The binder covers a largely helical surface of a ribbon-helix-helix domain-containing protein from Marivibrio halodurans, where nonpolar side chains lie among charged ones and flanking loops. No experimental measurements are involved: all structures and binding effects are computed.

Target: MKLEPAFWDALEAAAMREGRSINEICSMIDDRAAGYGLTAAIRVFVLAYGWCRRLDDAIATVPVGSLPTADGARD

Starting binder, a 77-residue minibinder: SINLAKQRYYGRSLIADLTGRPGLEGDKELIKEAEGVIDRMIEEPVKNREAALEIVAEAIAEILELIRERAAEKAAQ

Co-folded model of the target and the binder:
Amino acid sequence: MKLEPAFWDALEAAAMREGRSINEICSMIDDRAAGYGLTAAIRVFVLAYGWCRRLDDAIATVPVGSLPTADGARD
Amino acid sequence: SINLAKQRYYGRSLIADLTGRPGLEGDKELIKEAEGVIDRMIEEPVKNREAALEIVAEAIAEILELIRERAAEKAAQ
């Protein structure tokens, strides 16, 4: 999985603030992402968490289901 | 407080990820439209946590809708 260092830093900061491990947060995101790409889901989480600073709220912004592509294929 | 420079970076990185997918790659107009959503998001006044969530959630939803609409248009061609 390829994420820029800034996203890993943001995940670490969120994990520390919430008293969880990075693995726990990634698992929560992955449970919601349902096959559309964990990397994109993490970016959504990091963006949302930077605004709301609430774990449950930020997870809720992660889209359920697959993201579309031009040919309708799932990611 | 919200670090707006970081939020712009995170938003642009998300857009690059989403627009780099098959069928959308190289669509500069889509990228510009989506980046506009982030720029408007950053300009919204933030009064409390509930407002902050609404602002970011609406921006994310708007970007995803732009992606879905453009993908559907290209698939219909």

Each mutant is compared with the reference, the best design so far. Substitutions are always in the binder.

Problem: Binder L14, in helix 1, packs against target R43 and V44, while P22 grazes target T69 and A70. Indicate whether L14->E with P22->G raises, lowers, or preserves predicted binding.

Solution: It lowers it sharply, leaving no reliable pose. Burying a charge and loosening the backbone could each be responsible.

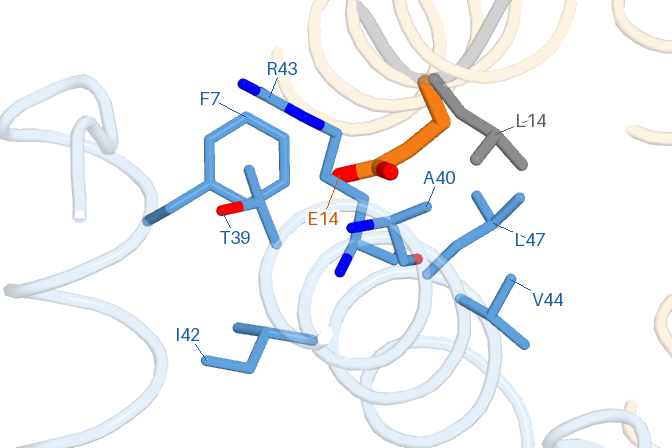
L14->E near target R43 and V44, with the mutant overlaid on the earlier pose (old side chain gray, new orange, target residues blue). Here and below, any dashes link polar atoms that lie close in one sampled model; the text counts only contacts that most of the models share.

Problem: I2, in the opening loop, rests on target W51. Does I2->L weaken predicted binding?

Solution: No, it is about unchanged. The similarly nonpolar leucine keeps that contact.

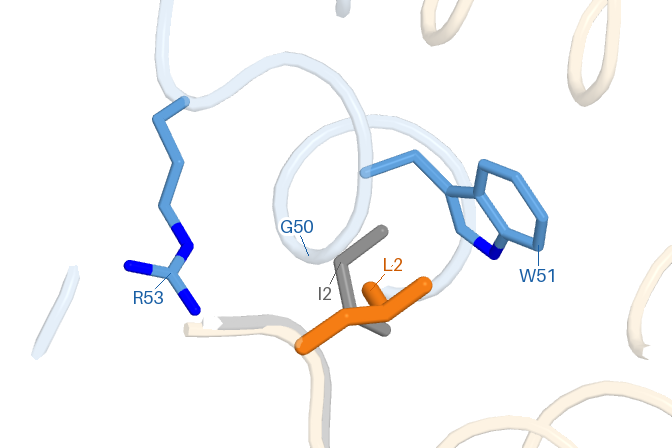
I2->L near target G50, W51 and R53.

Problem: In helix 3, L53 touches target C52 and D57, and V56 touches target L47, A48 and W51. What happens to binding with L53->K and V56->I?

Solution: Binding is predicted to improve, and this mutant becomes the reference. Both positions keep their partners, and K53 adds a salt bridge to target D57. That charge pairing or the larger isoleucine's fuller packing may explain the gain.

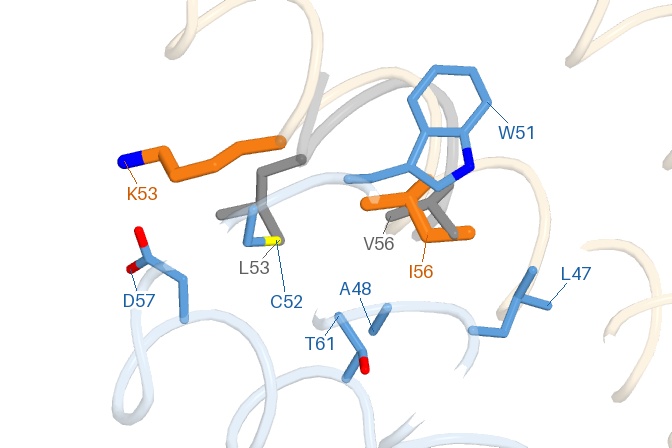
V56->I and L53->K near target L47, A48, W51 and D57.

Problem: M41, in helix 2, lies against target W51, and L64, in helix 3, against target P63. Indicate how M41->Q with L64->E affects predicted binding.

Solution: It lowers it. E64 still meets target P63, but Q41 and binder I55 lose their packing on target W51. Polar side chains probably suit these rings less well.

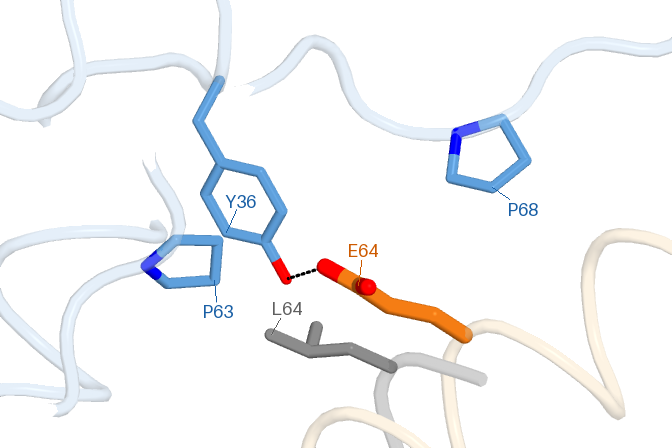
L64->E near target Y36, P63 and P68.

Problem: In helix 1, A16 has no stable partner, and P22 brushes target T69, A70 and D71. Do A16->K and P22->A make a weaker binder?

Solution: No, a stronger one is predicted, and it becomes the reference. K16 reaches target M1, while binder S13 and R21 gain hydrogen bonds to target R43 and T39, respectively. Lysine's reach or the removal of proline may help the helix settle.

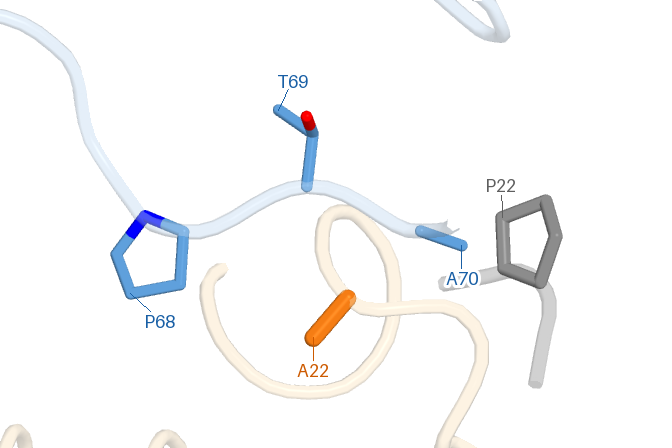
P22->A near target P68, T69 and A70, with the old binder overlaid on the new pose.

Problem: In helix 1, Y9 skims target E4, A6 and F7, and L18 contacts target L67. What follows from Y9->E with L18->F?

Solution: Predicted binding deteriorates greatly. E9 finds no steady partner, F18 lands on target W51, and binder S13 loses its hydrogen bonds. The pose seems to shift, perhaps from phenylalanine's bulk or repulsion between E9 and target E4.

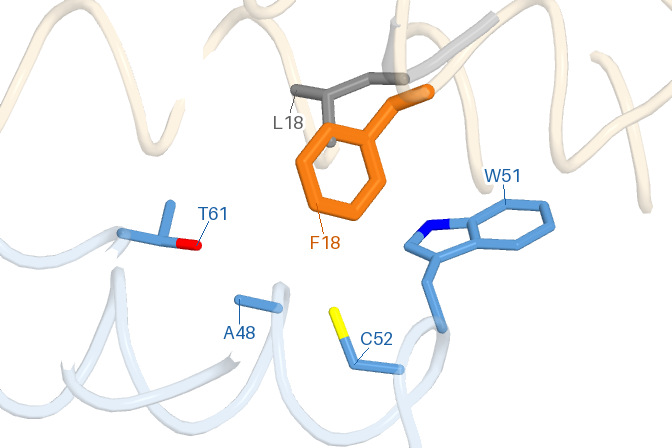
L18->F near target A48, W51 and C52, with the old binder overlaid on the new pose.

Problem: I55, in helix 3, leans on target W51. Indicate the predicted effect of I55->L on binding.

Solution: Binding is preserved. Leucine covers the same ring, so branching seems unimportant here.

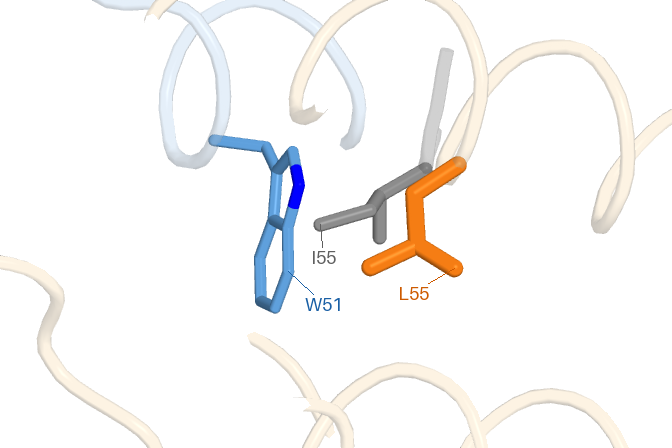
I55->L beside target W51.

Problem: In helix 1, Y10 packs against target F7, V46 and L47, while S13 touches target F7 and hydrogen-bonds to target E4 and R43. Do Y10->M and S13->A weaken predicted binding?

Solution: Yes. M10 trades target L47 for A6, and A13 lacks serine's hydrogen-bonding hydroxyl. Losing either the aromatic ring or the polar bonds could be costly.

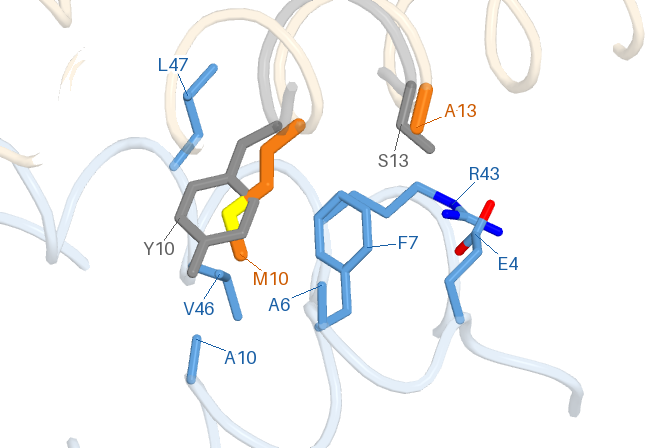
Y10->M and S13->A near target E4, F7, R43, V46 and L47.

Problem: D17, in helix 1, touches target M1 and A40 and forms a salt bridge with target R43. L18 meets target L67. What happens with D17->W and L18->P?

Solution: Predicted binding deteriorates severely, and no dependable pose emerges. Tryptophan cannot form the salt bridge, and proline may disrupt the helix.

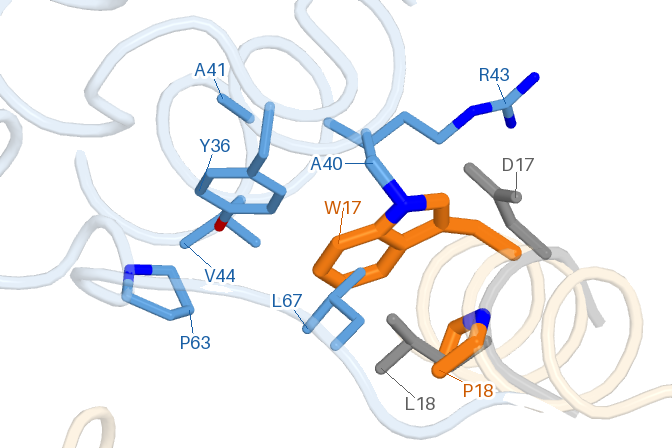
D17->W and L18->P near target A40, R43, V44 and L67.

Problem: I56 sits against target L47, A48 and W51. Indicate whether I56->K raises, lowers, or preserves predicted binding.

Solution: It lowers it greatly. Of those partners, lysine retains only W51. This patch accommodates valine and isoleucine, and probably offers nothing to offset a buried charge.

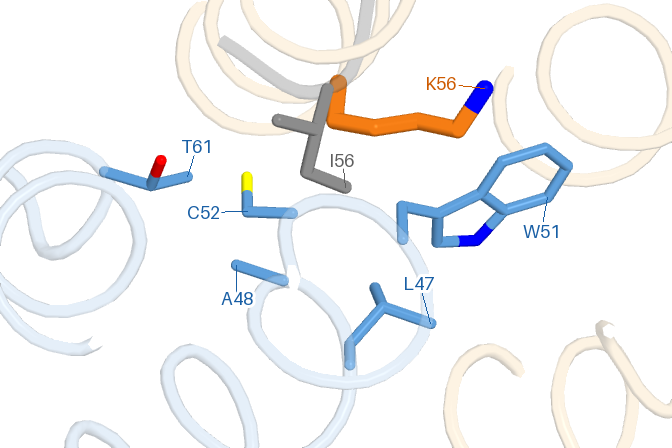
I56->K near target L47, A48 and W51.

Problem: S13 contacts target F7 and hydrogen-bonds to target E4 and R43. Does S13->R weaken predicted binding?

Solution: No, it stays about the same. Arginine touches target M1 and F7 and forms a salt bridge with target E4, plausibly compensating for the lost bond to target R43.

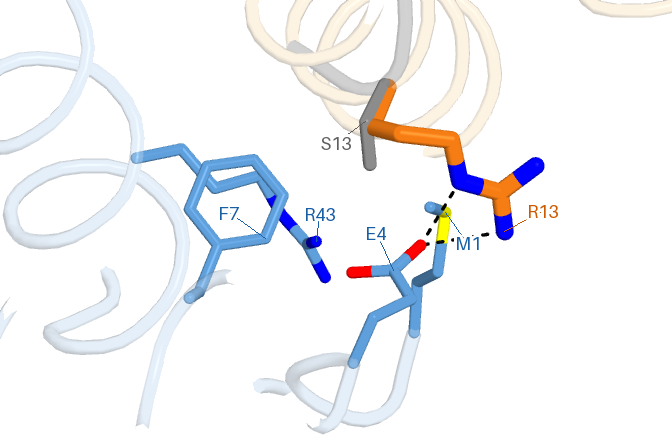
S13->R near target M1, E4, F7 and R43.

Problem: D17 pairs with target R43, and L18 lies against target L67. What happens with D17->S and L18->H?

Solution: Binding is predicted to deteriorate. S17 hydrogen-bonds to target R43, and H18 keeps target L67 while hydrogen-bonding to target Y36. These bonds may not repay the lost salt bridge or the added polarity at position 18.

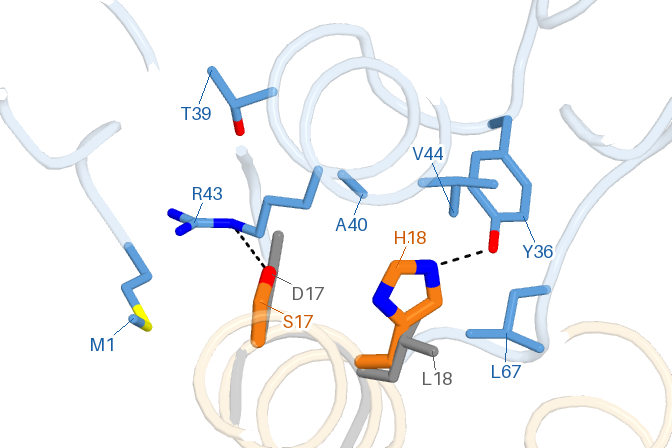
D17->S and L18->H near target Y36, R43 and L67.

Problem: R21, in helix 1, touches target A40 and hydrogen-bonds to target T39 and, backbone to backbone, to target A70. A52, in helix 3, grazes target W51 and C52. Indicate how R21->F with A52->E affects predicted binding.

Solution: It lowers it substantially. F21 moves to target L67 and T69 without either hydrogen bond. E52 presses on target W51 and C52, and binder I56 loses target L47. Both the missing bonds and a charge crowding the nonpolar patch are plausible causes.

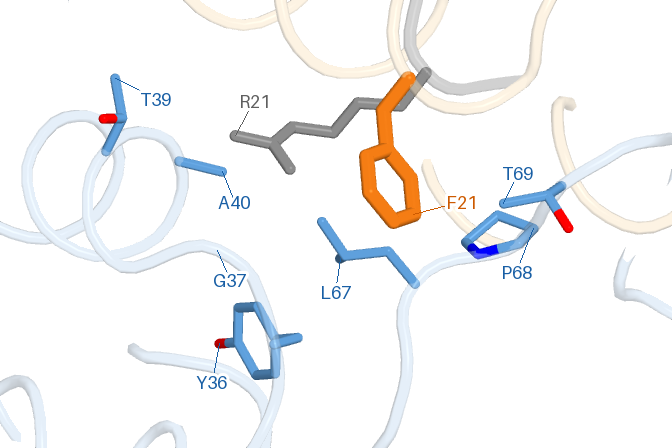
R21->F near target T39, A40, L67 and T69.

Problem: Y10 contacts target F7, V46 and L47, while R21 engages target T39, A40 and A70. Do Y10->M and R21->Q weaken predicted binding?

Solution: Yes, by a wide margin. M10 again loses target L47, and Q21 rests only on target L67. The drop exceeds that of the earlier Y10->M mutant, suggesting that arginine matters, though neither substitution is isolated.

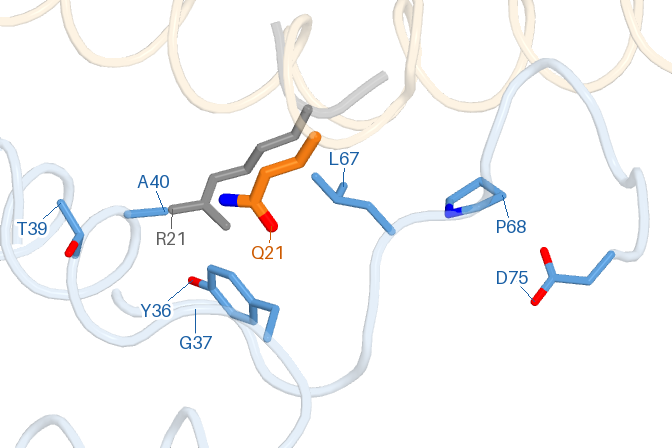
R21->Q near target T39, A40 and L67.

Problem: K16 rests against target M1. What happens with K16->E?

Solution: Predicted binding stays level. Glutamate keeps the contact, so the sign of the charge appears to matter little.

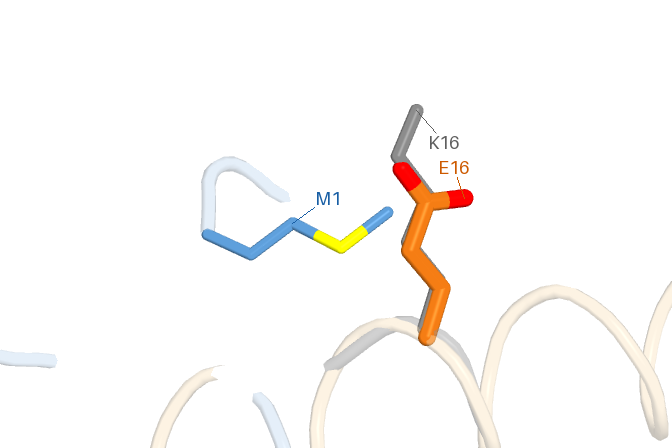
K16->E beside target M1.

Problem: G11, in helix 1, lies just within reach of target L47, and M41 contacts target W51. Indicate the predicted effect of G11->I with M41->W.

Solution: Binding falls. I11 packs against target L47, but W41 has no lasting target contact, and binder S13 loses its bond to target R43. Extra bulk at either position may disturb the fit.

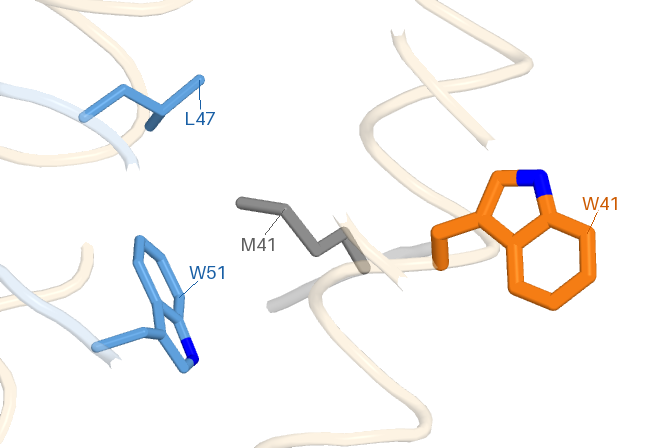
M41->W near target L47 and W51.

Problem: In the current reference, I2 only brushes target G50. Does I2->P weaken predicted binding?

Solution: No, it strengthens it, and the substitution is kept. P2 makes no persistent target contact, so contacts do not explain the gain. Proline might stiffen the loop.

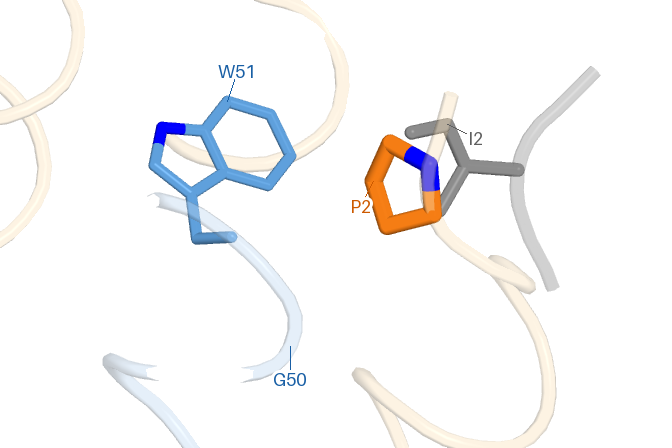
I2->P near target G50 and W51.

This mutant is the best overall, carrying I2->P, A16->K, P22->A, L53->K and V56->I. It has a confidently modelled interface and is predicted to bind far better than the starting design.

Final binder: SPNLAKQRYYGRSLIKDLTGRAGLEGDKELIKEAEGVIDRMIEEPVKNREAAKEIIAEAIAEILELIRERAAEKAAQ

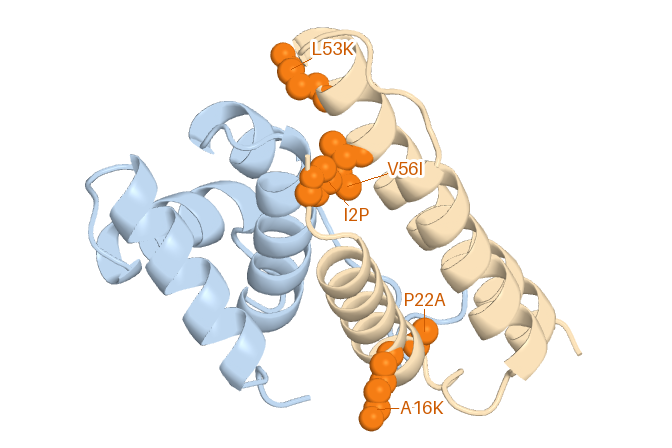
The final complex, with the target pale blue, the binder pale orange and side chains that differ from the start as orange spheres.

The predictions favor a nonpolar center on binder helices 1 and 3. I56 covers target L47, A48 and W51, isoleucine or leucine at 55 adjoins target W51, and Y10 and L14 extend the packing to target F7, V46 and V44. L18 and L64 meet the target's loop at L67 and P63.

Around that center, the favored designs supply polar partners: D17 for target R43, R21 for target T39, K53 for target D57, and serine or arginine at 13 for target E4. Position 16 accepts either charge, and proline is favored over isoleucine at 2.

The clearest thing to avoid is lysine at 56. Paired substitutions also argue, less directly, against glutamate at 14, 52 or 64, proline or phenylalanine at 18, and replacing Y10, D17, R21 or M41.